The target is ferrous iron transport protein A from Fusobacterium.

Target sequence: MVIPLAFAEENKILKIIEITDKCKNKKALLEKGFCSGKEIILKNSSCGNFIVDINGCQYILGFSYAKNILVE

Starting binder, a nanobody numbered sequentially along its chain: QVQLQESGGGLVQAGGSLRLSCTYSGQILRLEDSGWFRQAPGKERETVATILDDGGRIQYADAVKGRFTISRDNAKDTVYLEMNSLKPEDTAVYYCASMIRLRSGGYTLNWGQGTQVTVSS

Predicted complex (target, then binder):
Amino acid sequence: MVIPLAFAEENKILKIIEITDKCKNKKALLEKGFCSGKEIILKNSSCGNFIVDINGCQYILGFSYAKNILVE
Amino acid sequence: QVQLQESGGGLVQAGGSLRLSCTYSGQILRLEDSGWFRQAPGKERETVATILDDGGRIQYADAVKGRFTISRDNAKDTVYLEMNSLKPEDTAVYYCASMIRLRSGGYTLNWGQGTQVTVSS
């Protein structure tokens, strides 16, 4: 079932299904490797900050990104 | 600050119905994305239903399709899960979550504490 990354469980391997067109600066995410089919792990979420792991690299995402990255 | 009141859980016989609700209060501009999740003892949490955007994107887990309905009343800042034709395998703690746009202009993510649903055969 496809859900926003913001709703995902921590420390589970997830797959990116879609980044919605409502996502500001979507191109910058794609350049960092946030694309359909990639594995992503939500490491931590606190106070609107979402720490994620893609390809062994960690990024801090704001609420707007975490809402618009859909995973399963 | 946002407050949350959960209601509607309990014990019901197989084939019965329950309606869960989560009502948010505080300086809320609107609820945006919402979902219902459940976790049975010894099992991973699973997504039951989501209602995204302005209600234009609704999804259900295969196990509950045709039996459960998610809905949202934005005038009351409330999210519902109508559960019909309940089965013993629906027994779990149910959690709601909503992404909330605040009147201050920011967002918050608010999770319920959980409500027990027990379906006896």

All structures and effects on binding described here are computed predictions, not measurements.

The first mutant carries Thr50His in the binder's CDR2, where threonine rests against target Met1. In this binder, the replacement is predicted to reduce binding sharply. Histidine keeps that contact, reaches target Ile3 and forms a hydrogen bond to the backbone of target Val2. The added contacts do not explain the loss, although a bulky, polar ring may fit poorly against the target's hydrophobic N-terminus.

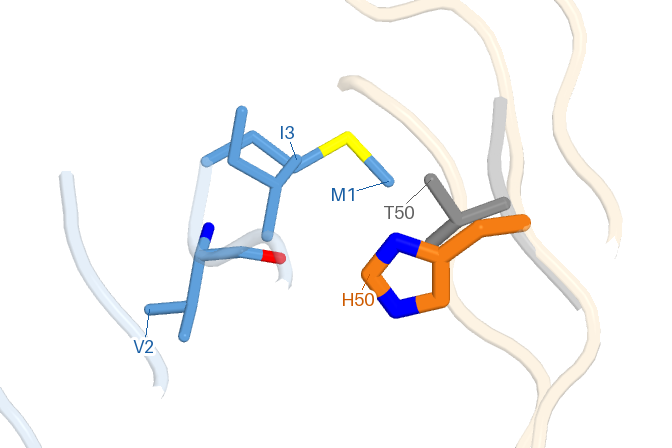
Thr50His beside target Met1, Val2 and Ile3, with the old side chain in gray, the new one in orange and target residues in blue. Only one of the repeated predictions is pictured each time, with dashes for its possible hydrogen bonds; the description keeps to bonds found in a majority of the models.

Leu109Gly removes a CDR3 side chain that lies against target Phe7 and Phe63. In this model, it appears to leave the binder worse at binding the target. Glycine only grazes Phe63, so the likely cost is lost packing against the aromatic rings, perhaps together with a more flexible loop.

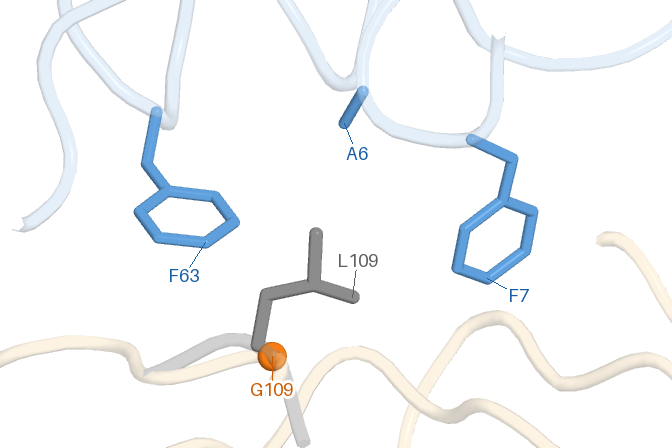
Leu109Gly with target Ala6, Phe7 and Phe63.

The next mutant combines Ser34Leu and Arg57Phe. Ser34, in CDR1, lightly brushes target Phe7, while Arg57, in CDR2, forms a salt bridge with target Glu18. As far as predicted binding goes, the pair is highly detrimental. The binder can no longer be placed reliably on the target. Loss of the salt bridge is a plausible cause, but the two replacements cannot be judged separately.

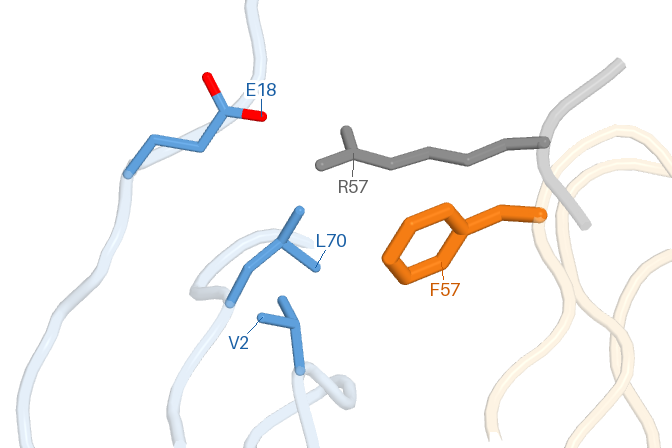
Arg57Phe with target Val2, Glu18 and Leu70.

Ala97Pro and Leu109Phe are made together in CDR3, where both original residues touch target Phe7 and the leucine also meets target Phe63. The combination reduces predicted binding. Both new residues keep those partners, while binder Glu44 gains contact with target Lys12 and the salt bridge to target Lys22 passes from binder Asp53 to Asp54. Proline may strain the backbone or phenylalanine may crowd its neighbors, but the contacts do not settle the matter.

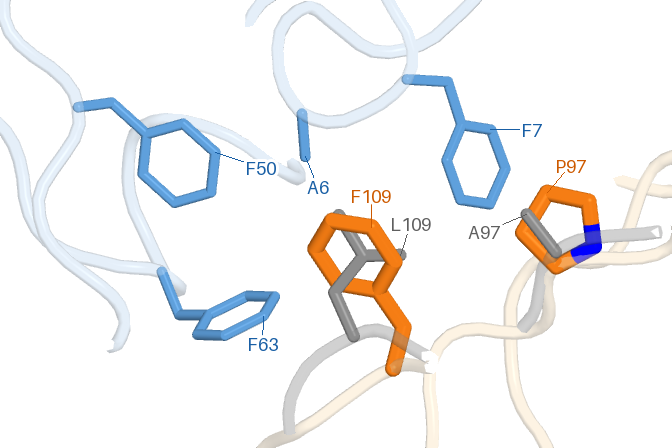
Leu109Phe and Ala97Pro with target Ala6, Phe7, Phe50 and Phe63.

Ala97Tyr puts a large ring in place of the methyl group that touches target Phe7. The modelled binder appears worse at binding the target. Tyrosine still meets Phe7, but binder Phe37 loses that contact, Thr50 leaves target Met1, and Asp33 loses its salt bridge to target Lys67. These scattered losses suggest that the ring pushes the partners out of register.

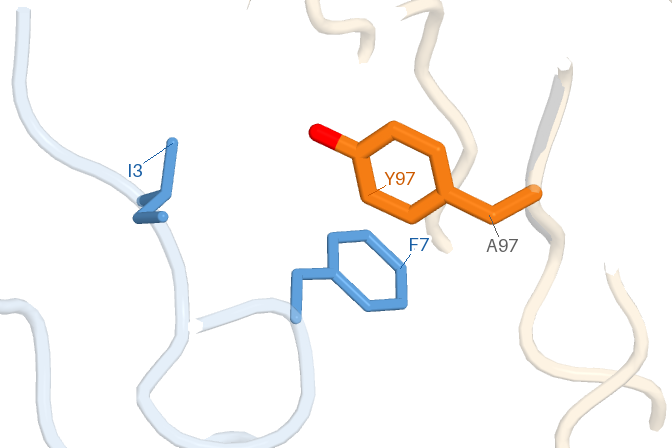
Ala97Tyr with target Ile3 and Phe7.

Ala97Phe places a ring without the hydroxyl at the same site beside target Phe7. For predicted binding, the replacement is detrimental. Phenylalanine touches Phe7, and binder Phe37 again loses its contact there. Since both rings fare poorly, size is a likelier problem than polarity.

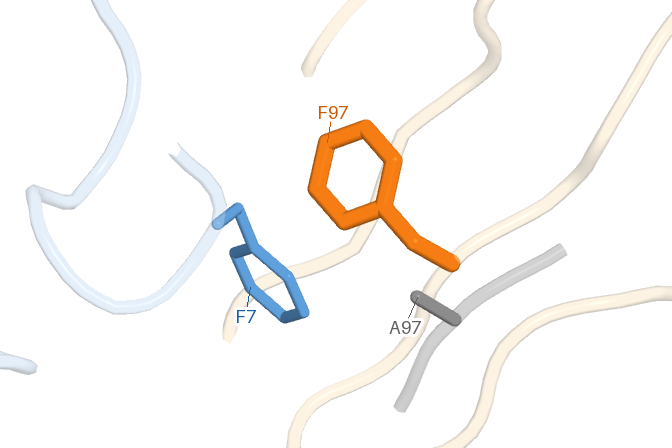
Ala97Phe with target Phe7.

Met99Ala shortens a CDR3 residue that spans target Pro4, Ala6, Phe7, Phe63 and Lys67. In this binder, it is expected to reduce binding. Alanine retains only Phe63, and closer packing of binder Glu32 against Lys67 does not make up the difference. The long, pliable methionine probably fills a space that a methyl group leaves open.

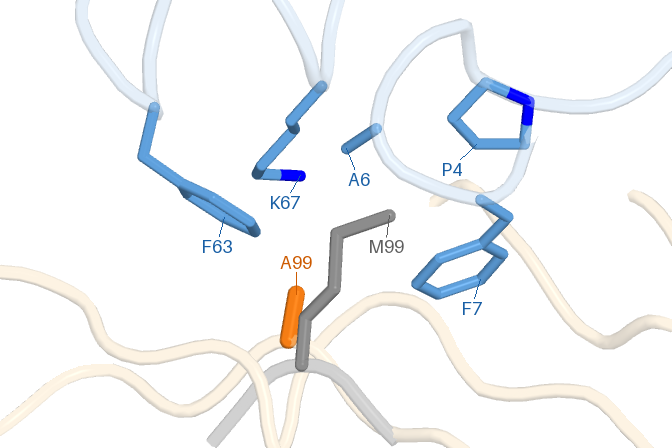
Met99Ala with target Pro4, Ala6, Phe7, Phe63 and Lys67.

Arg57Pro and Thr108Pro replace the partner of target Glu18 and a CDR3 residue that just skims target Phe63. In this model, they leave the binder much worse at binding, with no dependable binding orientation. The salt bridge is necessarily gone, and either proline could also distort its loop.

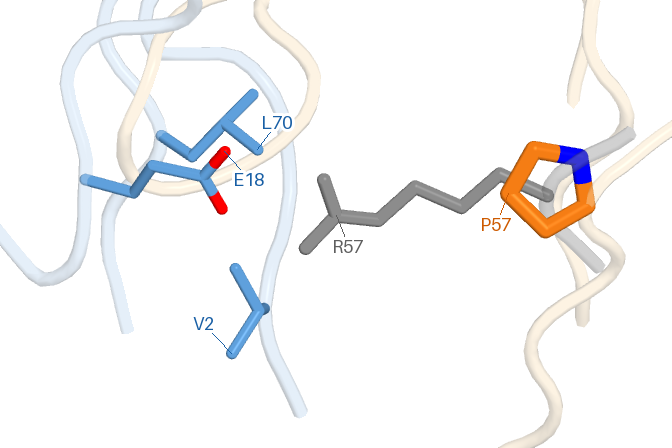
Arg57Pro, laid onto the earlier design's pose, with target Val2, Glu18 and Leu70.

Arg57Thr changes only the residue that pairs with target Glu18. As far as computed binding goes, it is highly detrimental. Threonine makes no lasting contact with the target, and binder Thr50 loses target Met1, although Asp53 gains a salt bridge to target Lys67. This single replacement shows the importance of Arg57, whose length and positive charge probably anchor CDR2.

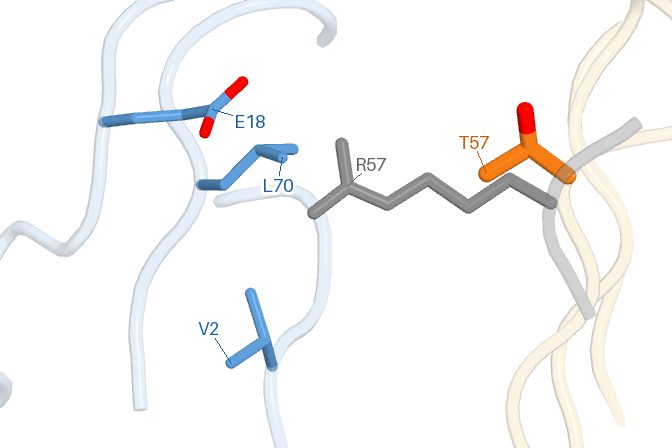
Arg57Thr with target Val2, Glu18 and Leu70.

Gly35Leu adds a side chain at a CDR1 position that has only glancing contact with target Phe7. The replacement is predicted to boost binding, and this mutant becomes the parent sequence. Leucine settles against Phe7, while binder Phe37 gives up that ring and Met99 releases both it and target Pro4. Leucine probably fills the space left by glycine and covers the ring more snugly than those residues did.

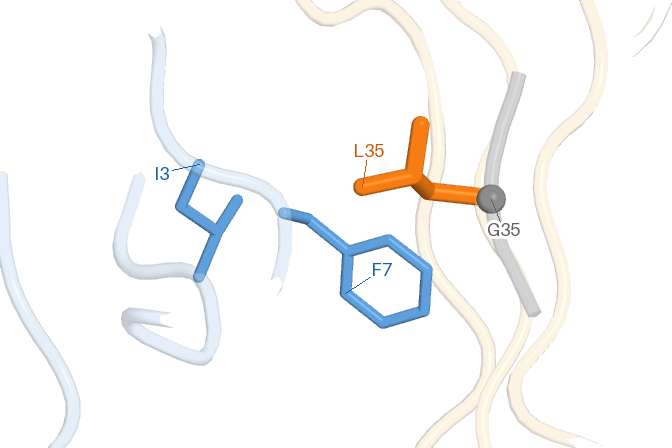
Gly35Leu with target Ile3 and Phe7.

Leu31Ile is paired with Met99Leu. In the parent sequence, Leu31 in CDR1 has no consistent target contact, and Met99 touches target Phe63 and Lys67. The modelled binder appears no better or worse at binding, so neither replacement is kept. Ile31 stays clear of the target, while Leu99 keeps the methionine's partners and adds target Phe7. A hydrophobic residue of similar size seems to serve about equally well at position 99.

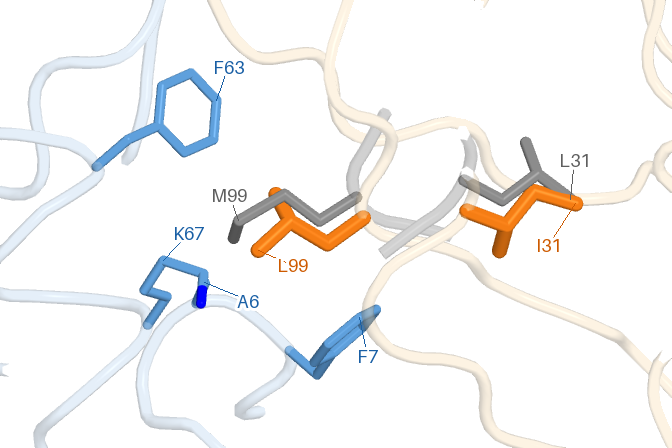
Met99Leu and Leu31Ile with target Ala6, Phe7, Phe63 and Lys67.

Thr108Ile alters the residue that skims target Phe63. For predicted binding, it is neutral, and the parent sequence stands. Isoleucine makes equally scant contact, so its extra hydrophobic surface probably has little to cover.

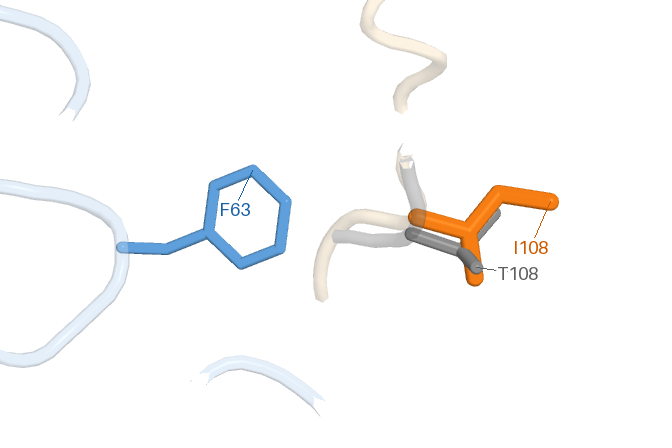
Thr108Ile with target Phe63.

Met99Tyr introduces a ring where methionine meets target Phe63 and Lys67. In this binder, it reduces computed binding. Tyrosine keeps both partners and adds target Phe7, and binder Thr47 gains target Ile3, but binder Tyr107 loses Phe63. The rigid ring may displace its neighbor, which suggests that position 99 suits a medium-sized aliphatic side chain.

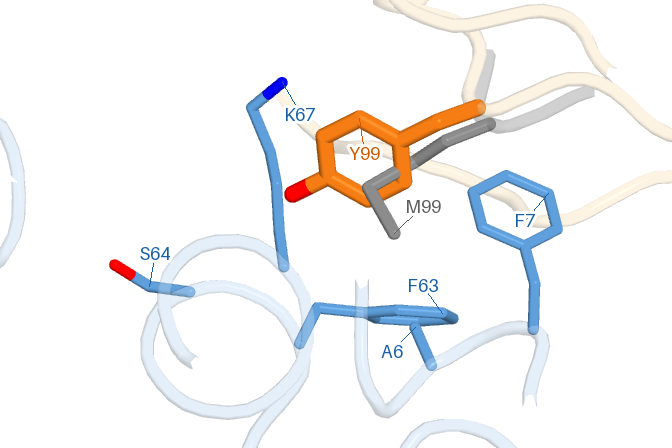
Met99Tyr with target Ala6, Phe7, Phe63, Ser64 and Lys67.

Asp33Gln and Thr50Val come together. Asp33, in CDR1, touches target Phe7 and forms a salt bridge with target Lys67, while Thr50 rests on target Met1. In this model, the pair appears to leave the binder better at binding, and both enter the parent sequence. Glutamine lies against target Pro4, Phe7 and Lys67, trading the salt bridge for a hydrogen bond to the Lys67 backbone. Valine stays on Met1. Elsewhere in the binder, Leu52 gains target Ile3, Met99 regains Phe7, and Asp54 takes over from Asp53 at target Lys22. Removing a charge near Phe7 and a hydroxyl near Met1 could each suit these nonpolar surfaces, but neither replacement can be credited alone.

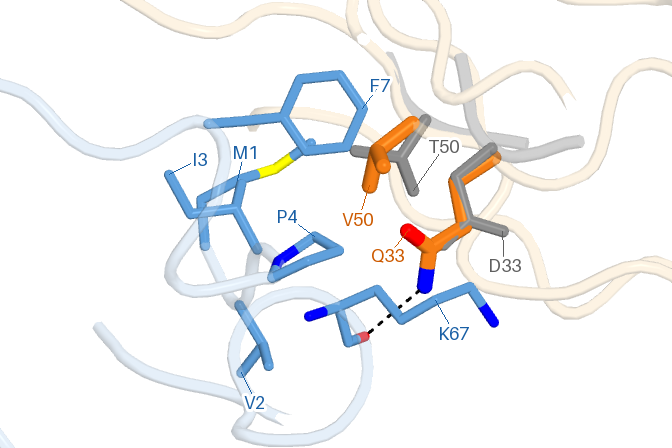
Asp33Gln and Thr50Val with target Met1, Val2, Ile3, Pro4, Phe7 and Lys67.

Val50Phe and Leu109Met replace the valine on target Met1 and a leucine that now lies against target Ala6 and Phe7. As far as predicted binding goes, the pair is detrimental. The new phenylalanine extends to target Val2 and Ile3, methionine adds target Phe63, and binder Thr47 gains Ile3. However, binder Gln33 loses target Pro4, Leu52 loses Ile3, and the salt bridge from Asp54 to target Lys22 breaks. Crowding at position 50 would agree with the histidine result, though the methionine may contribute.

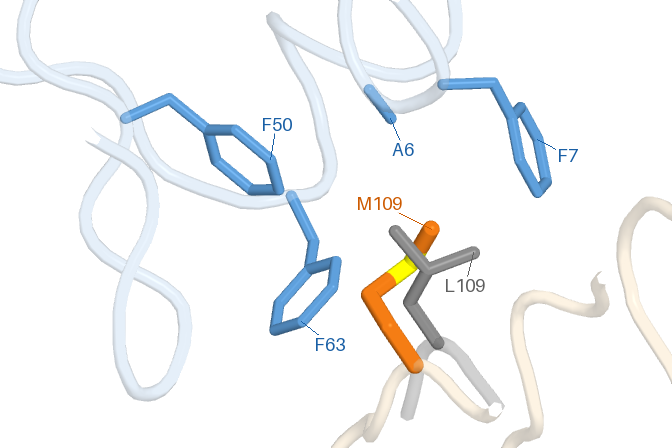
Leu109Met with target Ala6, Phe7, Phe50 and Phe63.

Leu109Asp puts a negative charge in place of the leucine beside target Ala6 and Phe7. It is predicted to leave binding essentially unaltered and is not retained. Aspartate touches target Phe7 and Phe63, and binder Leu35 gains target Ile3. Meanwhile, binder Gln33 loses Phe7, Leu52 loses Ile3, and Glu44 approaches the like-charged target Glu9. The contacts do not explain this tolerance. Set beside the glycine result, it suggests that having a side chain here matters more than its being hydrophobic.

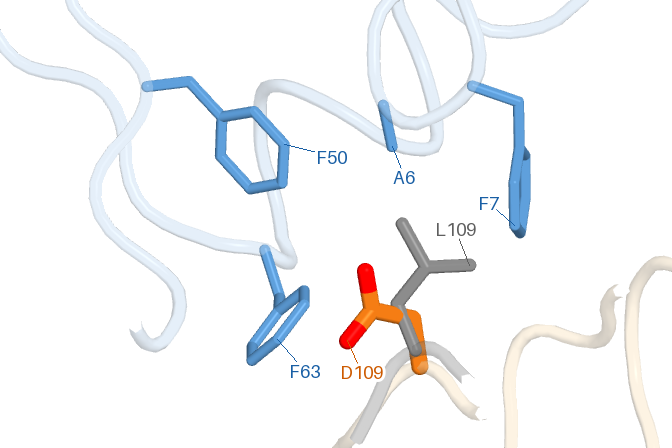
Leu109Asp with target Ala6, Phe7, Phe50 and Phe63.

Asp54Glu lengthens the CDR2 residue that forms a salt bridge with target Lys22. The modelled binder appears better at binding the target, and the mutant becomes the parent sequence. Glutamate makes the same salt bridge, so no new contact accounts for the gain. Its extra methylene group may let the charges meet with less strain.

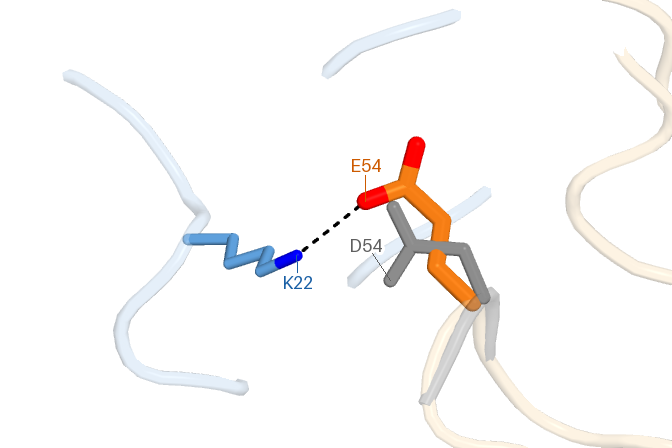
Asp54Glu with target Lys22.

Ala97Tyr is now made in this parent sequence, where alanine still touches target Phe7. For predicted binding, it is detrimental. Tyrosine contacts Phe7, but the binder's framework residue Trp111 loses that ring and Leu52 loses target Pro4. As before, the bulk probably displaces useful neighbors.

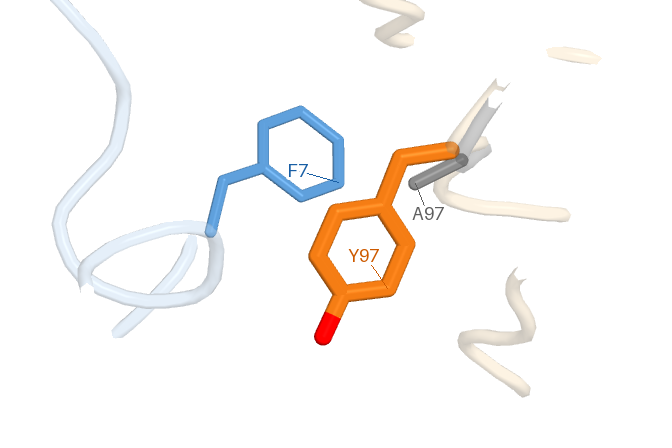
Ala97Tyr with target Phe7.

The best design carries Asp33Gln, Gly35Leu, Thr50Val and Asp54Glu. It is predicted to bind far better than the starting nanobody, and its interface is modelled with confidence.

Final sequence: QVQLQESGGGLVQAGGSLRLSCTYSGQILRLEQSLWFRQAPGKERETVAVILDEGGRIQYADAVKGRFTISRDNAKDTVYLEMNSLKPEDTAVYYCASMIRLRSGGYTLNWGQGTQVTVSS

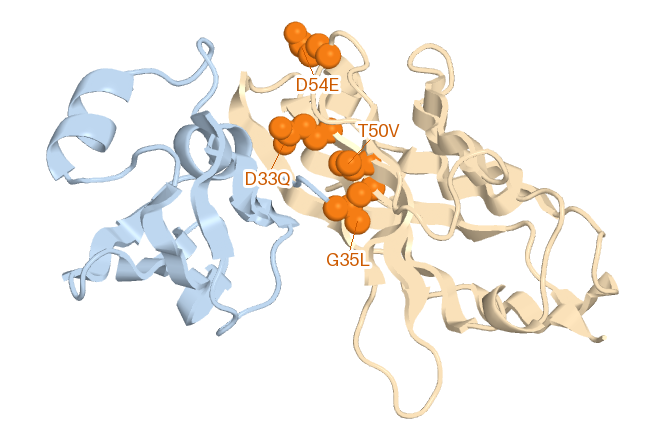
The whole final complex, with the target in pale blue, the binder in pale orange and side chains that differ from the start as orange spheres.

Against this target, the predictions favor a close, mostly hydrophobic fit around its Phe7 and Phe63. Binder Leu35, Ala97, Met99, Leu109 and Trp111 surround Phe7, while Met99 and Tyr107 cover Phe63. Position 35 benefits from leucine, position 97 does best as alanine, and position 99 suits methionine or leucine. Position 109 accepts leucine or aspartate but suffers as glycine. Along the target's N-terminus, the favored arrangement has a compact valine at binder position 50 against Met1, Leu52 against Ile3 and Pro4, and a neutral Gln33 reaching the backbone of target Lys67. Binder Gln59 and Arg45 add hydrogen bonds to the backbone of target Val2 and Phe7, respectively.

Around this core, the predictions favor complementary charges, above all binder Arg57 against target Glu18. Binder Glu54 pairs with target Lys22, where it does better than aspartate, and Glu32 and Glu44 pair with target Lys67 and Lys12. The changes to avoid are replacing Arg57, stripping the side chain from position 99 or 109, and placing rings at positions 50, 97 or 99, where added bulk tends to cost neighboring contacts.